Nanobody design against the BAZ1B bromodomain

A lysine flanked by glutamates marks this site on the bromodomain of zebrafish tyrosine-protein kinase BAZ1B. The surrounding surface is mostly helical, with hydrophobic side chains among the charges. All structures and effects described here come from computation, not experiment.

Target: RKKDVELQKCEEILQKIMKFRHSWPFREPVSAEEAEDYQDVITSPMDLTTMQGKFKSSEYHSASDFIEDMKLIFSNAEEYNQPSSNVLTCMSRTEEAFVELLQKS

Starting nanobody (VHH): EVQLLESGGGLVQPGGSLRLSCAASGRLFGVILMAWFRQAPGKERELVSEIWYDGSTAYADSVKGRFTISRDNSKNTLYLQMNSLKPEDTAVYYCNAFAVYGGRLEDYWGQGTLVTVSS

Numbering is sequential along each chain, with no antibody scheme. Every change is made in the binder, and each step is compared with the baseline, the best design up to that point.

Step 1. The W52V mutation is predicted to compromise affinity severely. In CDR2, W52 hydrogen-bonds to target E6 and packs against E6 and A63. With valine, no reliable binding pose emerges, perhaps because it has neither the reach of the indole nor its hydrogen-bond donor.

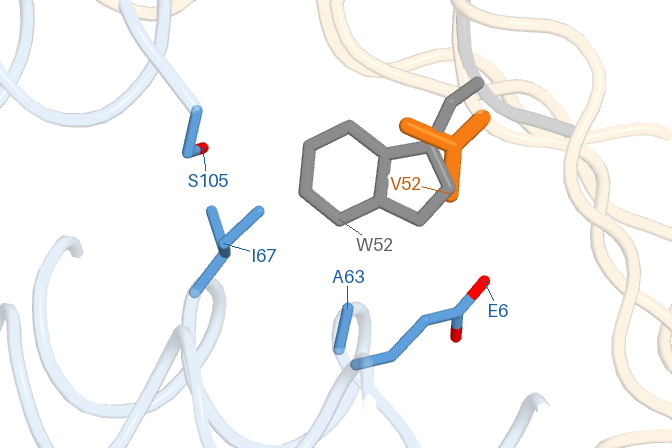
W52V near target E6, A63, I67 and S105, with the old side chain in gray, the new one in orange and target residues in blue. These views use one predicted model apiece and draw its polar contacts as dashes; some don't hold up in repeat predictions, and the text doesn't count them.

Step 2. Should the binder carry R104I, its predicted affinity will fall sharply. R104, in CDR3, forms salt bridges with target E78 and E95 and lies against E95. Isoleucine offers this acidic patch no charge, which may be why the variant cannot be placed with confidence.

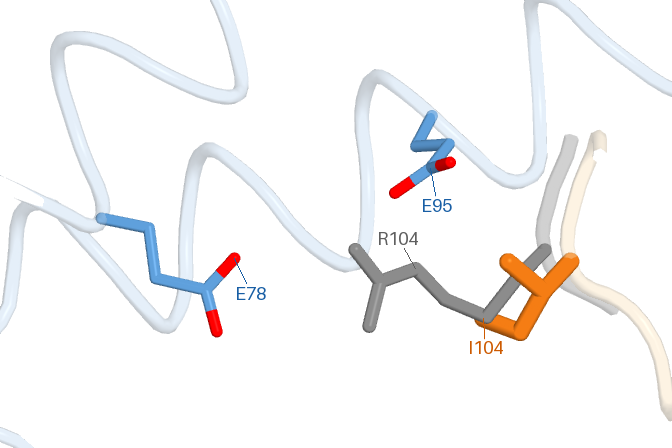
R104I with target E78 and E95.

Step 3. Variant S56G/G103K/R104I, scored against the target: about the same predicted affinity. I104 only grazes target E95, but K103 packs against E96 and forms a salt bridge where glycine had no steady contact. Position 56 in CDR2 stays marginal, and binder D61 loses its salt bridge to target R1. Since R104I alone is so costly, the new lysine plausibly compensates, although S56G is not tested separately. The baseline stays.

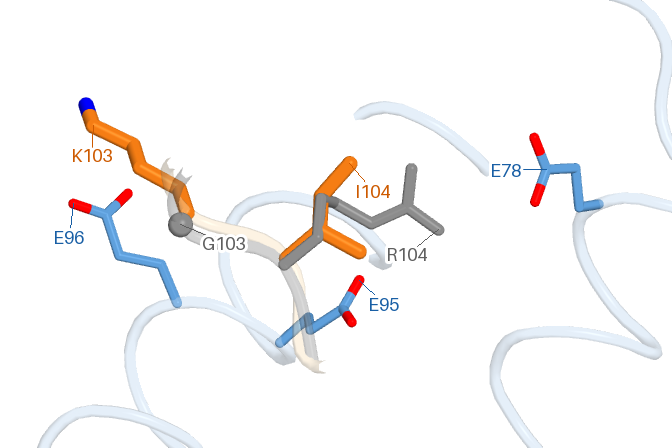
R104I and G103K with target E78, E95 and E96.

Step 4. The A35Y/G103A/D107N combination is predicted to weaken binding. In the baseline, A35 of CDR1 just brushes target S64, G103 has no steady partner, and D107 of CDR3 rests on K71 close to the like-charged E68. The variant has no dependable pose. A tyrosine may crowd the space beside S64, but the three changes cannot be told apart.

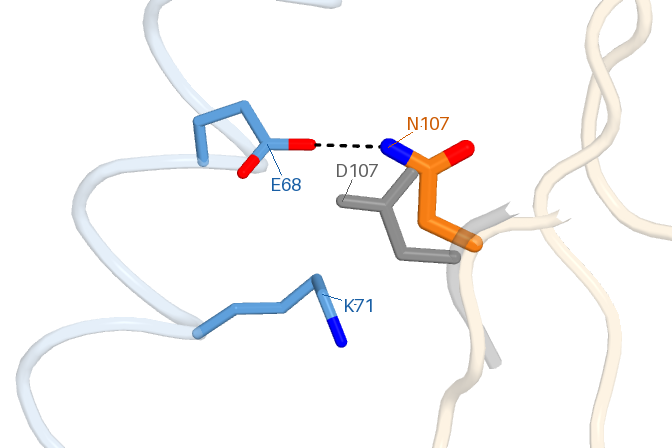
D107N with target E68 and K71.

Step 5. With S56A/A58P/Y59F in CDR2, predicted affinity holds roughly steady. A58 packs on target K3, while S56 and Y59 barely reach E6 and K3; none of their replacements keeps a steady contact. The binder also loses the Y53 hydrogen bond to the target's Q103 backbone and the D61 salt bridge to R1. These contacts appear dispensable, and the baseline is unchanged.

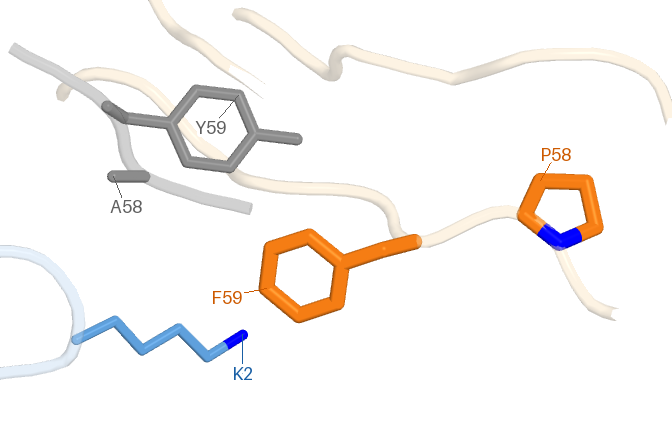
A58P and Y59F near target K2, with the old binder laid onto the new pose.

Step 6. Variant R104Y, scored against the target: a large loss in predicted affinity. Tyrosine is long and can donate a hydrogen bond, but it cannot replace the salt bridges to target E78 and E95, and no convincing pose results. Positive charge on this part of CDR3 seems to matter more than bulk.

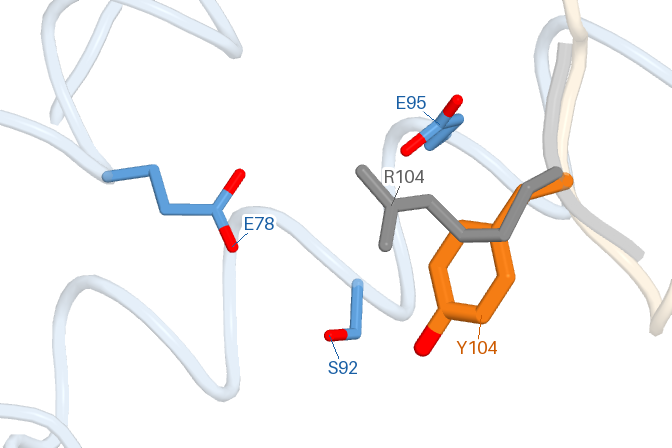
R104Y with target E78, S92 and E95.

Step 7. The L33F/A35G/L105W combination severely compromises predicted affinity. L33 of CDR1 packs on target A63 and S64, with A35 at the margin. L105 of CDR3 packs on K71, F98 and L102, and its backbone hydrogen-bonds to K71 and E95. The variant finds no reliable pose. Aromatic rings may be too large for these leucine sites, though no single change can be blamed.

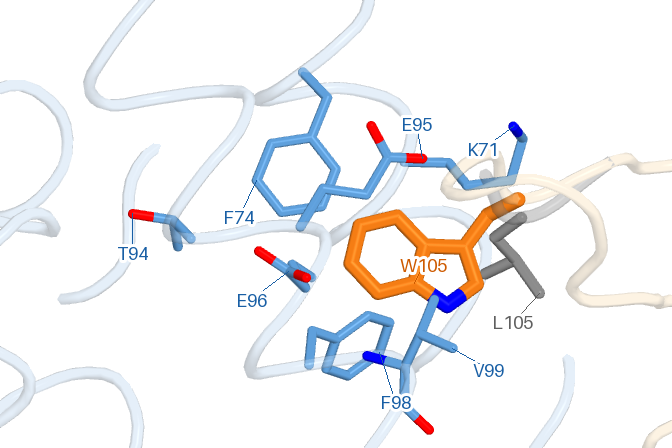
L105W with target K71, F74, T94, E95, E96, F98 and V99, the variant laid onto the earlier design's pose.

Step 8. Should the binder carry V100A, its predicted affinity will rise. This CDR3 residue packs on target V99 both before and after. Elsewhere, the Y53 hydrogen bond to Q103 disappears, as do the salt bridges from D61 to R1 and from R104 to E95. The contacts do not explain the gain, though a smaller side chain may let the loop settle more easily. V100A enters the baseline.

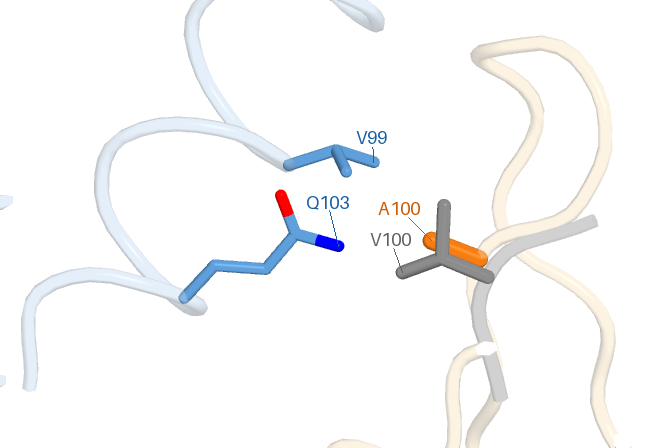
V100A with target V99 and Q103.

Step 9. Variant W52F, scored against the target: a steep drop in predicted affinity. In the current baseline, W52 packs on target L102 as well as E6 and A63. Phenylalanine keeps the E6 and A63 packing but loses L102 and the hydrogen bond to E6, and binder E50 no longer packs on A63. An aromatic ring alone appears insufficient.

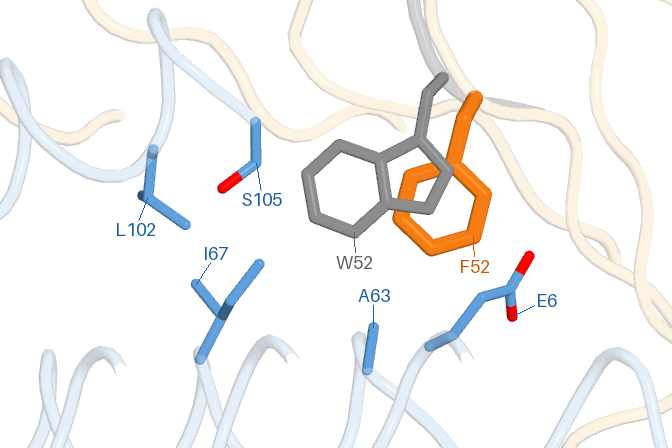
W52F with target E6, A63, I67, L102 and S105.

Step 10. The F98V mutation lowers predicted affinity. Binder F98, in CDR3, lies across target S64, I67 and E68, whereas valine hardly reaches I67. Binder L105 trades its contact with I67 for V99 and L102. The smaller side chain probably leaves too much of this helix uncovered.

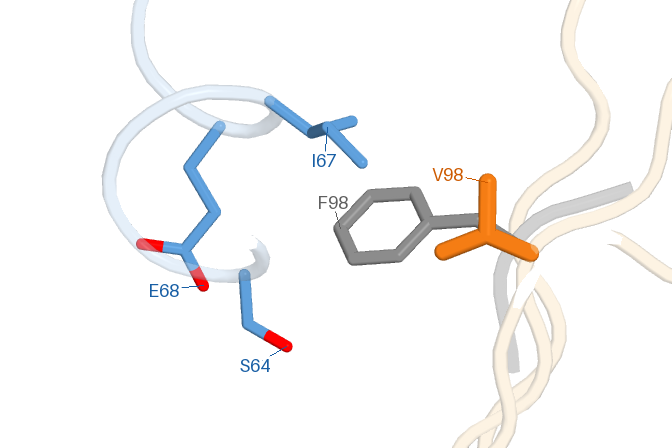
F98V with target S64, I67 and E68.

Step 11. If the binder carries E50I, its affinity is expected to fall steeply. E50, in CDR2, packs on target E6 and A63 and hydrogen-bonds to the backbone of A63 and S64 and to the S64 side chain. Isoleucine removes a like charge near E6 but cannot accept those bonds, and no trustworthy pose remains. The bonds at the start of this target helix seem to outweigh the repulsion.

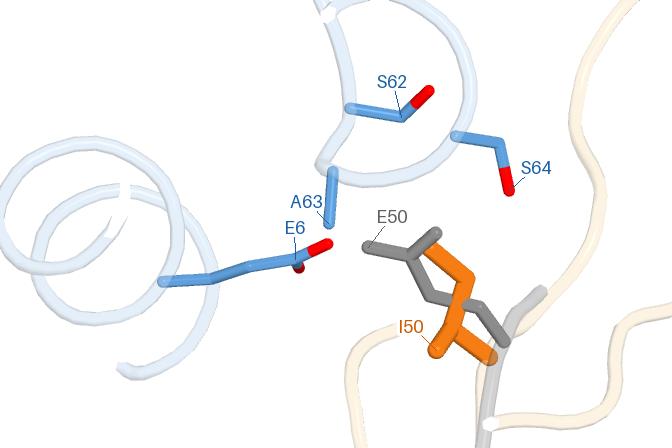
E50I with target E6, S62, A63 and S64.

Step 12. Variant W52S, scored against the target: a loss in predicted affinity. Serine makes no steady contact, giving up the hydrogen bond to target E6 and the packing on E6, A63 and L102. Binder E50 is no longer close to E6, but the contacts do not clearly show why serine costs less than valine or phenylalanine. All three lack the indole, and all fall short.

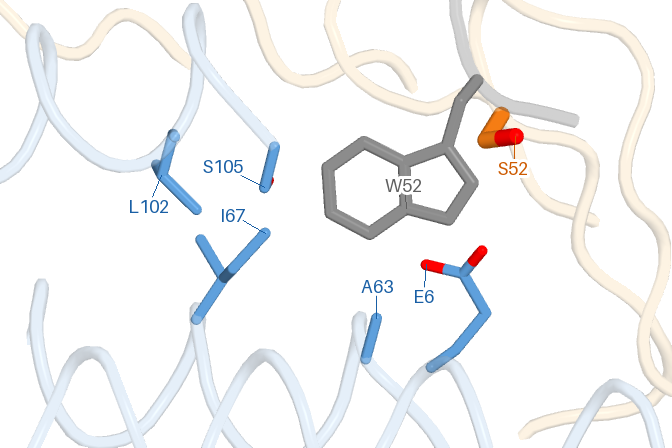
W52S with target E6, A63, I67, L102 and S105.

Step 13. The I32Q/R104K/L105G combination is predicted to cut affinity sharply. In the baseline, I32 of CDR1 packs on target L102 and Q103, R104 pairs with E78, and L105 packs on I67 and F98. The variant cannot be placed reliably. Removing two hydrophobic side chains is a plausible cause, so this step does not settle whether lysine can stand in for R104.

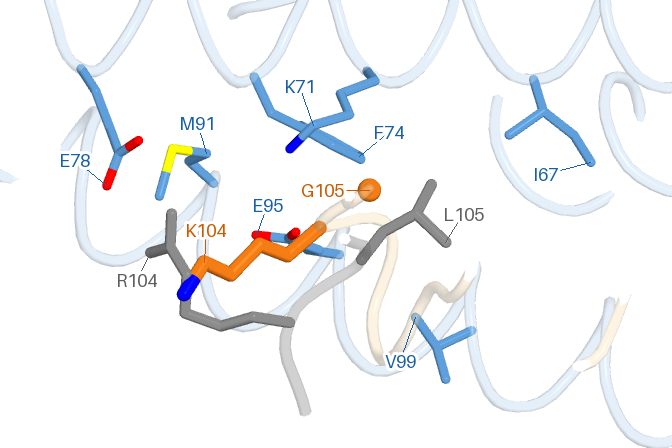
R104K and L105G with target I67, K71, F74, E78, M91, E95 and V99, the variant laid onto the earlier design's pose.

Step 14. Should the binder carry N96D, its predicted affinity will drop a long way. N96, at the base of CDR3, only skims target S64. Aspartate puts a negative charge close to target E68, and binder D107 loses its packing on K71. The shape hardly differs, so repulsion is the likely cause.

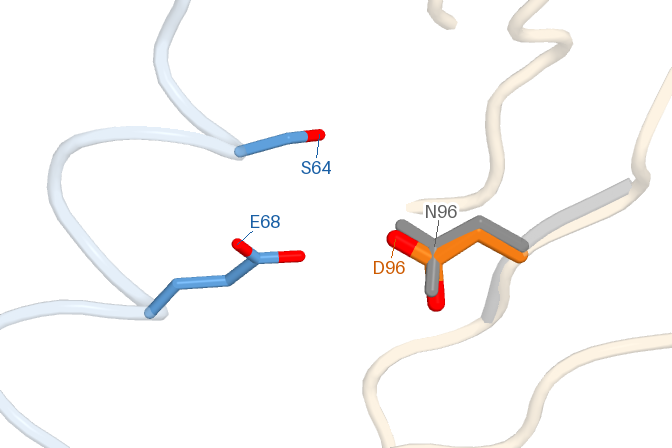
N96D with target S64 and E68.

Step 15. Variant F98W, scored against the target: a large gain in predicted affinity. The phenylalanine packs on target S64, I67 and E68; tryptophan packs on I67 and K71. Binder L105 shifts from I67 to V99, D107 leaves K71, and R104 comes near that like-charged lysine. Taken with F98V, this suggests that a broad ring suits the surface formed by I67 and the aliphatic stem of K71. F98W joins V100A in the baseline.

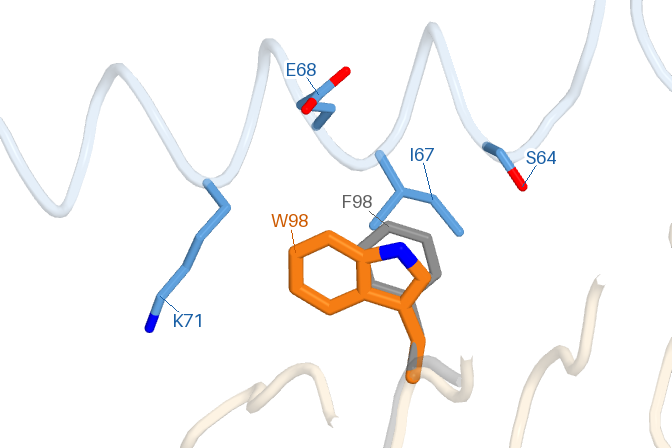
F98W with target S64, I67, E68 and K71.

Step 16. The A58N/E106Y/D107Q combination boosts predicted affinity. N58 keeps the alanine's packing on target K3, adds packing on E6, and hydrogen-bonds to E6 and the H61 backbone. In CDR3, Q107 hydrogen-bonds to E68 where aspartate had no steady contact, while Y106 gives up the glutamate's slight touch on K71. Binder R104 regains its salt bridge to E95. New hydrogen bonds and less negative charge may both help, but no change is isolated. All three are carried forward.

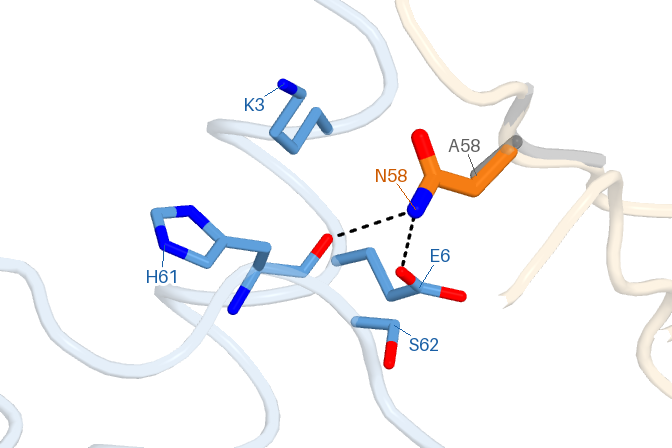
A58N with target K3, E6, H61 and S62.

Step 17. With R104D, predicted affinity falls sharply. The salt bridges to target E78 and E95 give way to a like charge beside E95. Hydrogen bonds from binder E50 to S64, N58 to E6 and the L105 backbone to E95 are also lost. New contacts from binder W52 to C10, and from D54 and S56 to K9, do not make up for this. Charge reversal probably pushes CDR3 off the acidic patch, and the baseline stands.

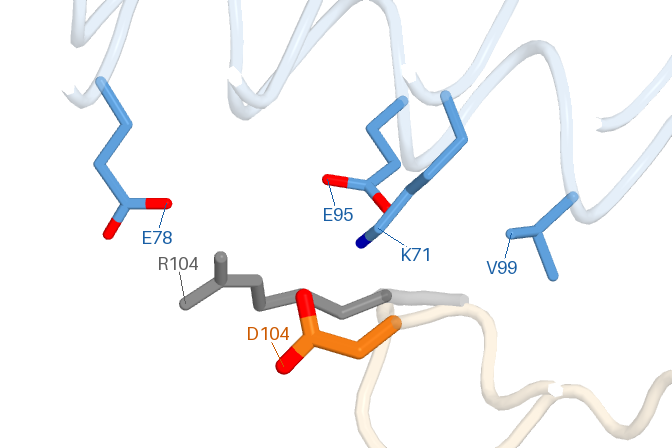
R104D with target K71, E78, E95 and V99.

The best design overall comes from step 16 and carries A58N/F98W/V100A/E106Y/D107Q. Its modelled interface is confident, and its predicted affinity is far above that of the starting nanobody.

Final sequence: EVQLLESGGGLVQPGGSLRLSCAASGRLFGVILMAWFRQAPGKERELVSEIWYDGSTNYADSVKGRFTISRDNSKNTLYLQMNSLKPEDTAVYYCNAWAAYGGRLYQYWGQGTLVTVSS

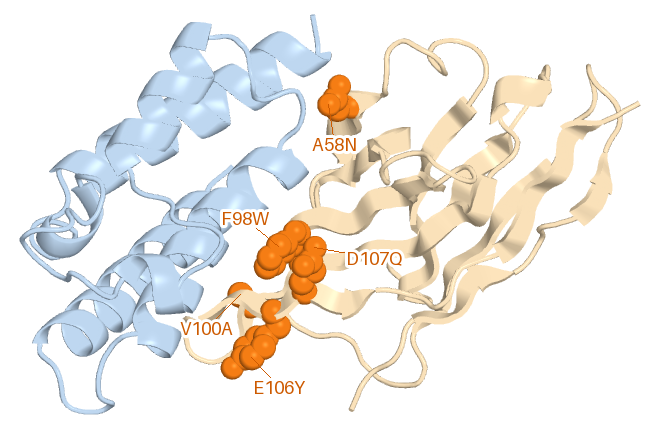
The final complex, with the target in pale blue, the binder in pale orange and side chains that differ from the start as orange spheres.

For this target, the predictions favor two binder tryptophans: W52, which hydrogen-bonds to target E6 and packs on E6, K9, A63 and L102, and W98, which covers I67, E68 and K71. They also favor a hydrogen-bond acceptor, E50, facing target A63 and S64, and a positive charge, R104, facing E78 and E95. A lysine at binder position 103 may partly substitute by reaching E96.

Around these, the predictions prefer alanine to valine at position 100, against target V99. Binder I32, L33 and L105 supply aliphatic packing and are best kept, though they are only changed in combinations. The amides N58 and Q107 suit target E6 and E68, with the same caveat. The changes to avoid are smaller side chains at 52 or 98, a hydrophobic residue at 50, uncompensated loss of the charge at 104, and new acidic residues facing target E68 or E95.